# Nanobody mutations at the surface of Cas2

The nanobody covered a patch of the bacterial CRISPR-associated endoribonuclease Cas2 made up of an acidic helix end, neighbouring strands and a leucine-rich C-terminal tail.

Target sequence: MIFGGMRSMWILVMFDLPVDTPEAKAAYREFHDFLLDEGYLMLQYSVYARPCASEEVLDVHESRAEKRLPDDGQVRILKFTDSQYARMKTFYGKIRGPTEKAPDQLTFL

Starting nanobody (VHH, 115 residues): EVQLVESGGGLVQAGESLRLSCAASGSTRGISIMGWYRQPPGKQREGVAAIYGKDFTKYAESVKGRFAISKANAKNTVYLQMNSLRPEDTAVYYCKVLRTLGSYWGQGTQVTVSS

This is the structural model for those sequences.
Amino acid sequence: MIFGGMRSMWILVMFDLPVDTPEAKAAYREFHDFLLDEGYLMLQYSVYARPCASEEVLDVHESRAEKRLPDDGQVRILKFTDSQYARMKTFYGKIRGPTEKAPDQLTFL
Amino acid sequence: EVQLVESGGGLVQAGESLRLSCAASGSTRGISIMGWYRQPPGKQREGVAAIYGKDFTKYAESVKGRFAISKANAKNTVYLQMNSLRPEDTAVYYCKVLRTLGSYWGQGTQVTVSS
């Protein structure tokens, strides 16, 4: 057994923000930059997920995201497990792509 | 496609320092999690250090206080500062980048620490 059997949790941030003015585009970019700086992976445009080693770490990142919300638009936050992440299906049109695997807990990158 | 090039390995004496670099090129948009692994002779590859986003870092217990990971924003480059090196740190060191469509590995750089 390598460093125990702990599973990572994931926090997912999805958003739909206006981009119709220079100010709105800047707000979008600032939120994007903030999420990357926090260690979120960009799964696709406006969909980001961060692996967290514990529920305590996950709660910290949830709180930080809530404090940095844009003034306008919609943001949704969801929490889930490594096993749920590993079950995510990816498609390009109607063609199914490779399944993404959750990072190894021991060597988490 | 992401290409990773490690550099900075070599032969040093115990107690000395080395700094490894890993430069990422190609489709680097959205890269936020980077790190270092190593494979000692005859052993399995093991994690050494990781950086999540700007400054959230994680270290293997065996290297805490001696190694420091950092990121240079300008070239999607991650560094591993390795101080107080020990013969047990001898290994091939690999850079890894985590992306949405999988992870990418460098080809590795040899670090040899003699007593």

Structures and binding outcomes alike came from computation, with nothing measured. Residues are numbered sequentially along each chain, not by an antibody scheme.

Initially, the binder's CDR1 lay against target L36, G39, Y40, L41 and P51, while CDR2 met D37, E38, H61 and L109. CDR3 reached target L41, L43 and P103. Each design was built on and compared with the best so far, called the reference.

## 1. K54→P and T100→S

Together, K54→P in CDR2 and T100→S in CDR3 were predicted to weaken binding. Binder K54 had rested on target D37, their backbones hydrogen-bonded, and binder T100 had touched target L43. No reliable binding position emerged. Proline restricts the backbone and lacks an amide hydrogen, so it may have disturbed CDR2, but neither mutation was tested alone.

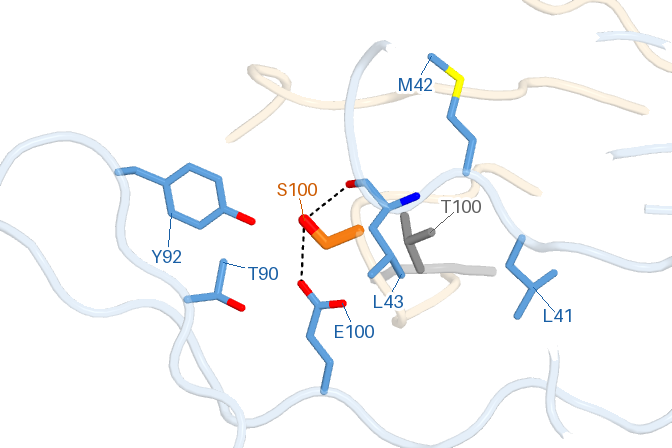
T100→S near target L41, M42 and L43, with the old side chain gray, the new one orange and target residues blue. Only one of the repeated predictions is pictured each time, with dashes for its possible hydrogen bonds; the text goes by what most predictions agree on, which may be fewer bonds.

## 2. K54→T, F56→T and T100→K

The predicted effect of K54→T, F56→T and T100→K was negative. These binder positions had contacted target D37, E38 and H61, and L43, respectively, and the variant could not be placed with confidence. Losing the ring at 56 or putting a charge beside a leucine could each have contributed.

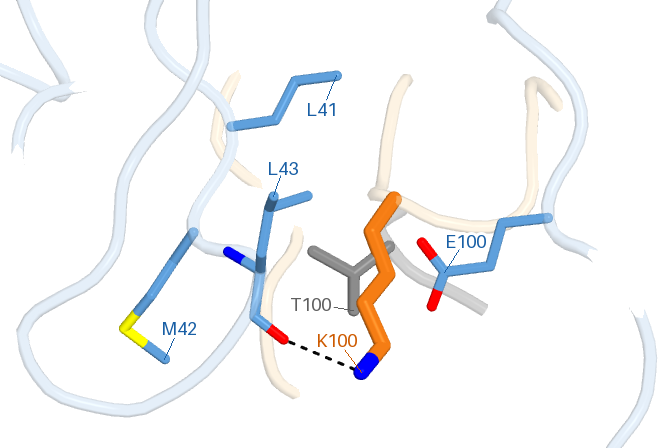
T100→K beside target L41, M42, L43 and E100.

## 3. G30→A

G30→A in CDR1 was predicted to strengthen binding. The glycine had only grazed target L36 and M42, whereas alanine packed against M42, plausibly through its added methyl group. Binder S32 gained a hydrogen bond to the target L36 backbone but lost contact with G39, and binder Y52 settled against target P51. This design became the reference.

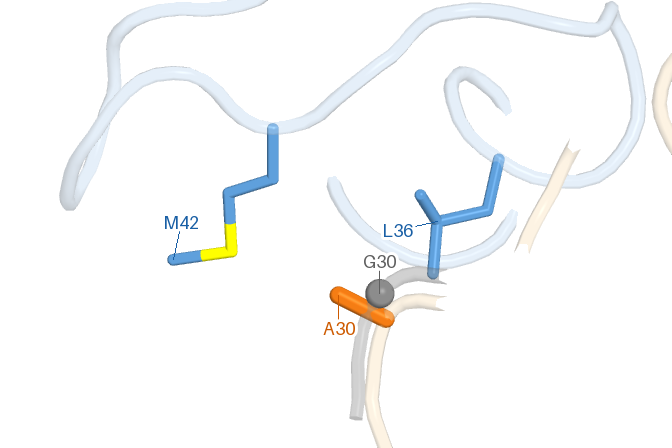
G30→A with target L36 and M42.

## 4. F56→R

F56→R was predicted to destabilize the complex severely. The CDR2 phenylalanine had lain against target E38 and H61, and with arginine the binder's placement became uncertain. A positive charge might seem suited to an acidic helix end, but the flat ring apparently mattered more.

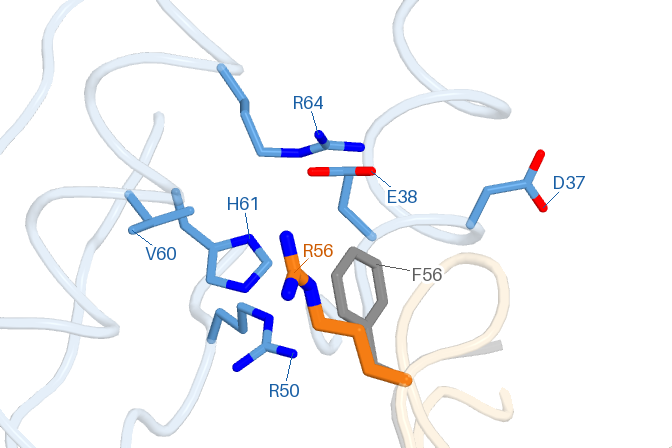
F56→R overlaid on the earlier design's pose, near target E38, H61 and R64.

## 5. G53→Y

The predicted effect of G53→Y in CDR2 was strongly negative. Glycine had lightly touched target L36, D37 and G39, and the variant had no dependable binding position. There may have been no room for a ring so near the helix end, or the loop may have needed glycine's backbone freedom.

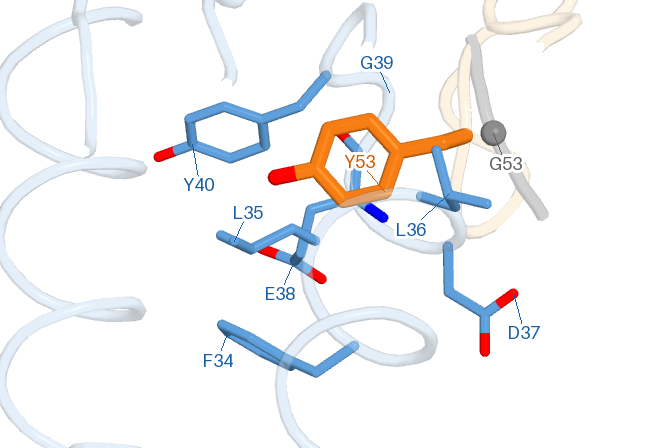
G53→Y overlaid on the earlier design's pose, beside target L36, D37 and G39.

## 6. K58→Q, L98→F and T100→S

Combining K58→Q, L98→F and T100→S was predicted to stabilize the complex. In CDR2, Q58 still lay against target F108 and L109 but lacked the lysine's hydrogen bond to the L109 backbone. In CDR3, F98 traded the leucine's contacts with target L41 and L106 for P103, a typical partner for an aromatic ring. Binder S100 kept the contact with target L43.

No single mutation could be credited, and all three entered the reference. Serine's acceptance here suggested that proline had been the problem in design 1.

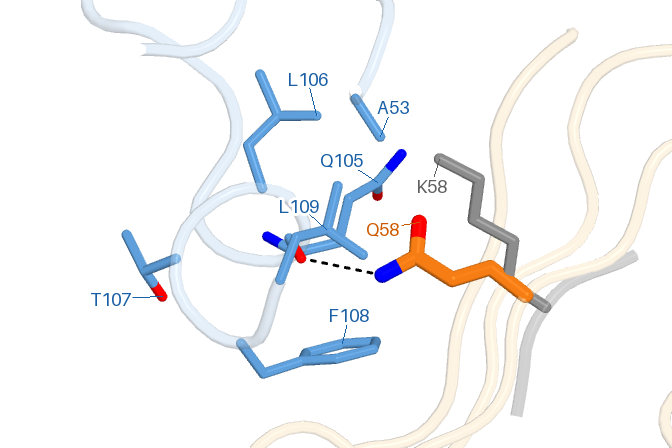
K58→Q near target L106, F108 and L109.

## 7. S32→M and K54→N

S32→M with K54→N was predicted to weaken binding greatly. Binder S32 had touched target L36 and G39 and hydrogen-bonded to the Y40 backbone, while binder K54 had held target D37. No convincing complex was modelled. Methionine is bulkier than serine and lacks its hydroxyl, which may have mattered, although K54→N could also have been responsible.

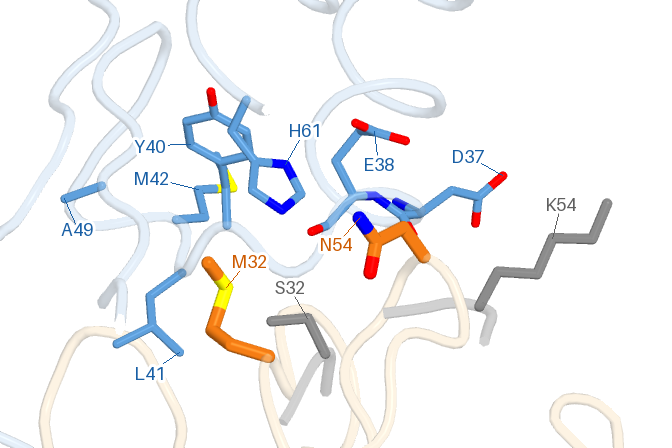
S32→M and K54→N overlaid on the earlier design's pose, near target D37, E38, Y40 and L41.

## 8. Y52→G

For Y52→G in CDR2, the predicted effect was sharply negative. The tyrosine had packed against target R50, and without it the binder found no well-defined position. Aromatic rings sit well against arginine, and glycine probably left a gap while loosening the loop.

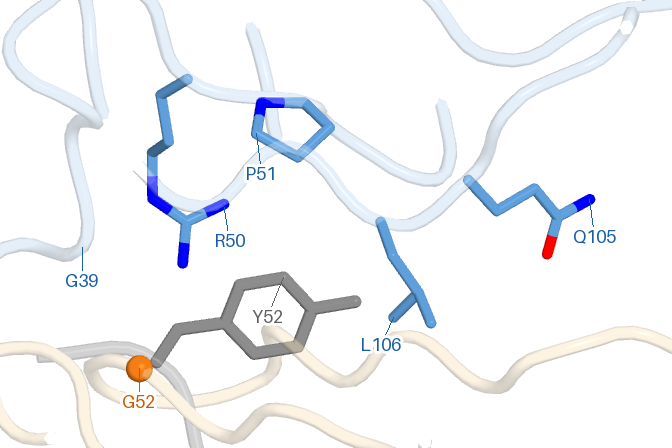
Y52→G with target G39, R50, P51 and L106.

## 9. I33→L and F56→S

The pair I33→L and F56→S was predicted to destabilize the complex substantially. In CDR1, L33 kept the isoleucine's contact with target L41 but lost P51. Binder S56 only brushed target R50, giving up E38 and H61.

Binder A50 and Y52 picked up target I2, while binder Y37 lost target Q105 and binder Q58 lost target L109. Reduced packing at either mutated site could explain the result.

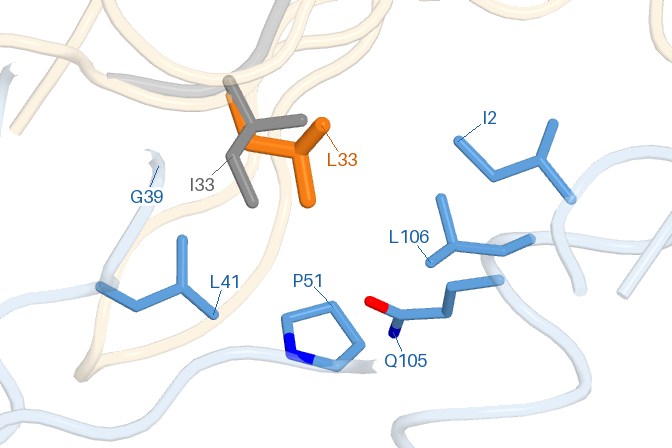
I33→L near target L41, P51 and I2.

## 10. S32→N

S32→N had a positive predicted effect. Serine had touched target L36 and G39 and hydrogen-bonded to the Y40 backbone. Asparagine bonded to the backbones of both L36 and Y40 and still packed on L36, so its amide seemed well matched to the exposed main chain there.

The binder shifted, separating its Q58 from target L109 and its S100 from target L43. The mutation was carried forward.

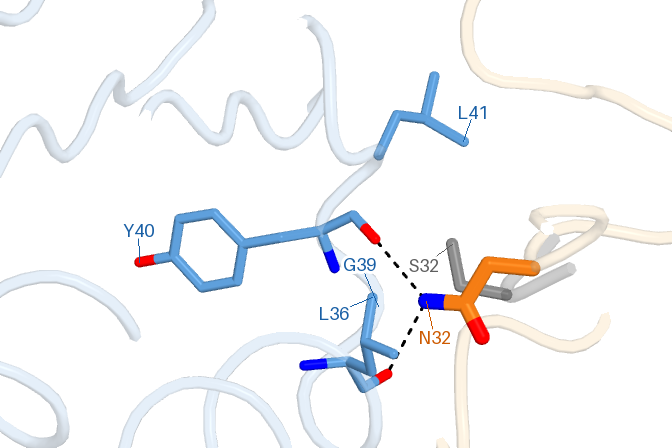
S32→N among target L36, G39, Y40 and L41.

## 11. Y52→E

Y52→E was predicted to weaken binding considerably. Glutamate could in principle have paired with target R50, the tyrosine's partner, but no trustworthy arrangement was obtained. As with glycine, loss of the ring was a likely cause.

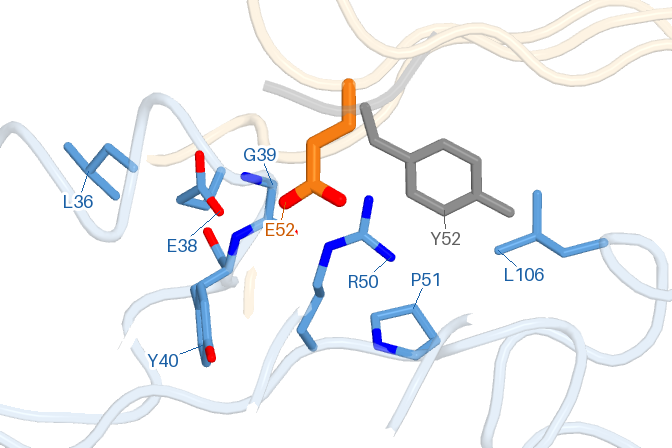
Y52→E overlaid on the earlier design's pose, near target E38, R50 and P51.

## 12. L101→H

L101→H in CDR3 left predicted binding about the same. Leucine had skimmed target Y92 and E100, and histidine was just as loosely associated with target L43. The position appeared peripheral, and the reference kept leucine.

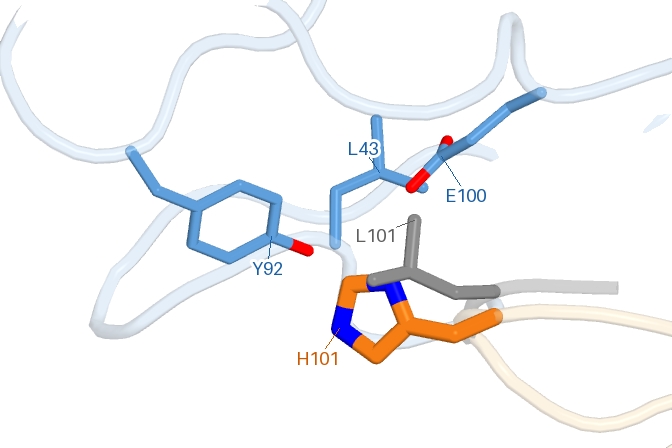
L101→H with target L43, Y92 and E100.

## 13. I33→H and Q58→T

A large negative effect was predicted for I33→H with Q58→T. Binder I33 had packed on target L41 and P51, and binder Q58 on target F108. The variant's position was unresolved. A polar ring may have fitted the nonpolar patch poorly, and threonine may have been too short to reach the tail, but the two effects were not separated.

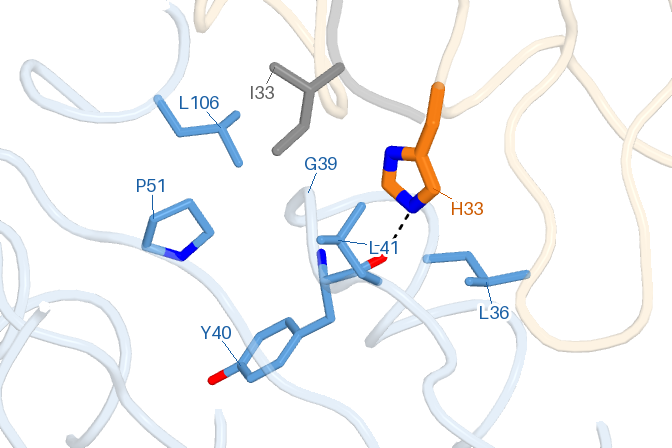
I33→H near target Y40, L41 and P51.

## 14. Y52→R

Y52→R was predicted to destabilize the complex markedly. It replaced the ring against target R50 with a like charge, and the binder could not be positioned reliably. Repulsion may have contributed, but the missing ring was the feature shared with glycine and glutamate.

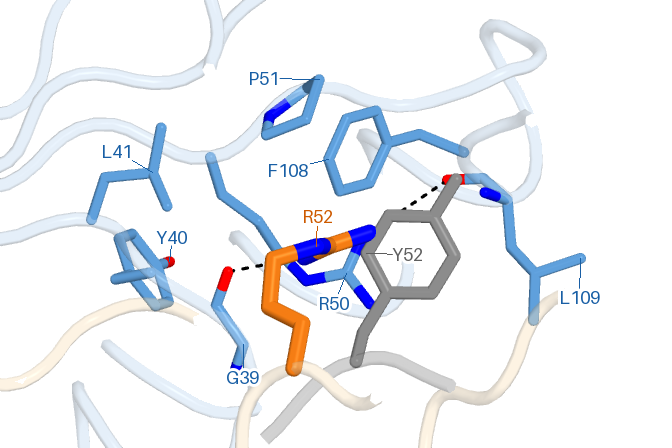
Y52→R beside target L41, R50 and P51.

## 15. I33→Y, F56→K and L101→N

Jointly, I33→Y, F56→K and L101→N were predicted to weaken binding a great deal. Binder Y33 kept target P51 but exchanged L41 for R50. Binder K56 formed salt bridges with target D37 and E38 in place of the ring's packing on E38 and H61. Binder N101 remained marginal, near target Y85 and E100.

The binder moved, and its Y52 left target R50 for E38 and G39. The backbone-to-backbone bond between binder K54 and target D37 gave way to a different hydrogen bond. The salt bridges apparently could not offset the disrupted packing.

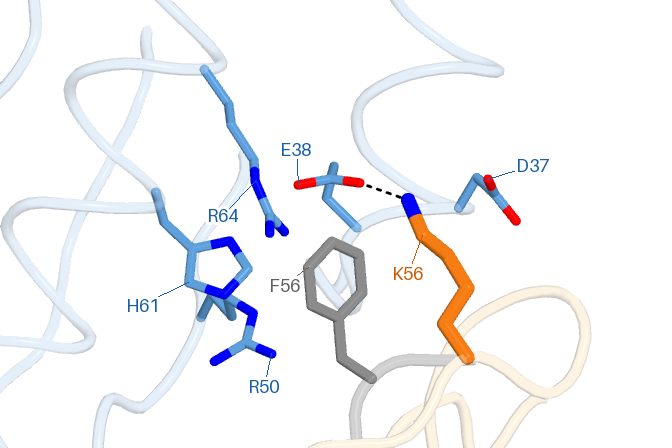
F56→K near target D37, E38 and H61.

## 16. K96→T

The predicted effect of K96→T in CDR3 was roughly neutral. Neither residue contacted the target consistently, which probably explained the tolerance. Binder S100 regained target L43 with no clear benefit, and the reference was unchanged.

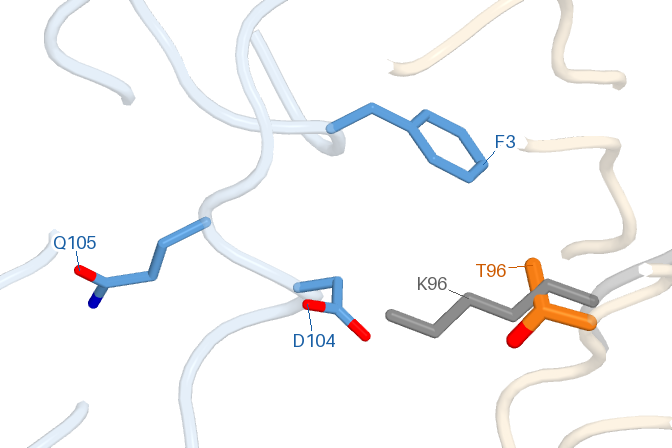
K96→T with target F3, D104 and Q105.

## 17. A30→G and Y52→F

A30→G with Y52→F was predicted to strengthen binding. Binder A30 no longer had a stable contact by this stage, and the restored glycine just touched target L41. Binder F52 kept the tyrosine's contact with target R50 and added L106, a fitting neighbour for a nonpolar ring. The binder shifted, bringing its S100 back onto target L43. Both mutations joined the reference, with their separate contributions unknown.

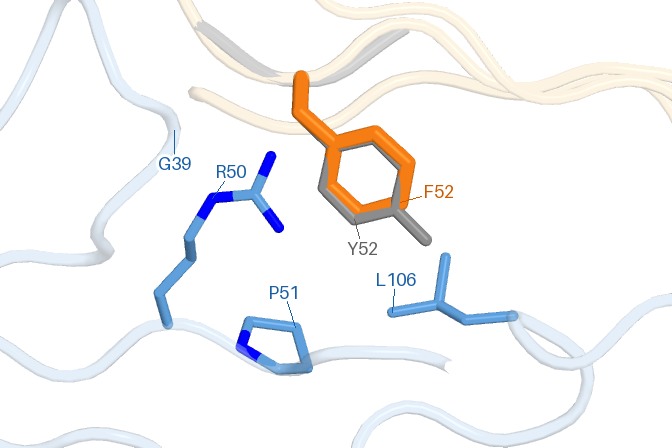
Y52→F with target R50, P51 and L106.

## 18. F52→Y

F52→Y made little difference to predicted binding. Tyrosine retained target R50 and lost L106, so either ring seemed acceptable. This hinted that design 17 owed its gain more to glycine at binder position 30 than to removal of the hydroxyl, though the contacts did not show why. The reference kept phenylalanine.

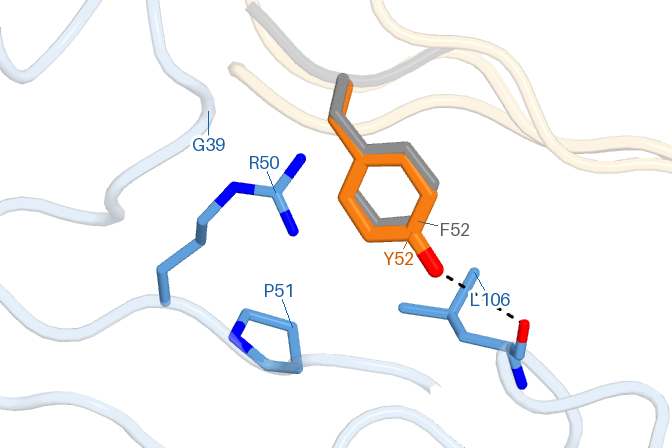
F52→Y with target R50, P51 and L106.

## What the predictions favored on Cas2

Design 17 was the best overall, carrying S32→N, Y52→F, K58→Q, L98→F and T100→S relative to the start. It was predicted to bind far better than the starting nanobody, with moderate confidence in the modelled interface.

Final sequence: EVQLVESGGGLVQAGESLRLSCAASGSTRGINIMGWYRQPPGKQREGVAAIFGKDFTQYAESVKGRFAISKANAKNTVYLQMNSLRPEDTAVYYCKVFRSLGSYWGQGTQVTVSS

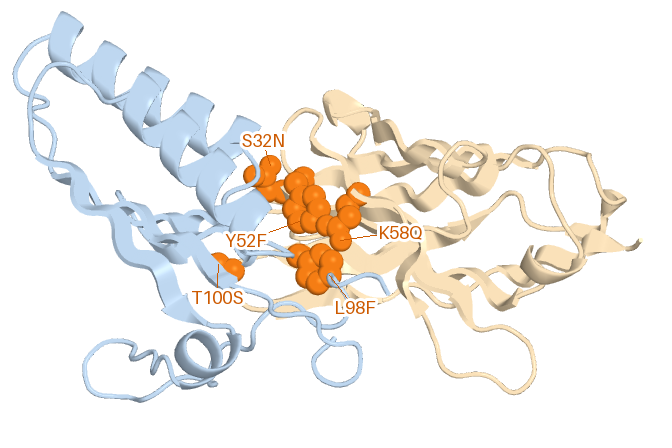
The final complex, with the target pale blue, the binder pale orange and side chains that differ from the start as orange spheres.

Around the helix end, the predictions favored backbone hydrogen bonds and close packing. Binder N32 bonded to target L36 and Y40, and binder K54 to target D37, next to a small G53. Binder I33 covered target L41 and P51. Aromatic rings were preferred at binder 52, against target R50, and at binder 56, against target E38 and H61.

Along the target's tail, binder F98 packed on P103 and L106, binder A50 and Q58 on F108, and framework Y37 and W105 on Q105. Binder Y37, Q58 and S100 hydrogen-bonded to the backbones of target Q105, L106 and M42, respectively. Binder positions 96 and 101 tolerated the single mutations tried, and the preference at 30 appeared to depend on the surrounding design.

The predictions argued against bulk at binder 53 and against replacing the rings at 52 and 56, even with a complementary charge. Every replacement of binder I33 or K54 also fared worse, though always alongside other mutations, so keeping them was the cautious choice.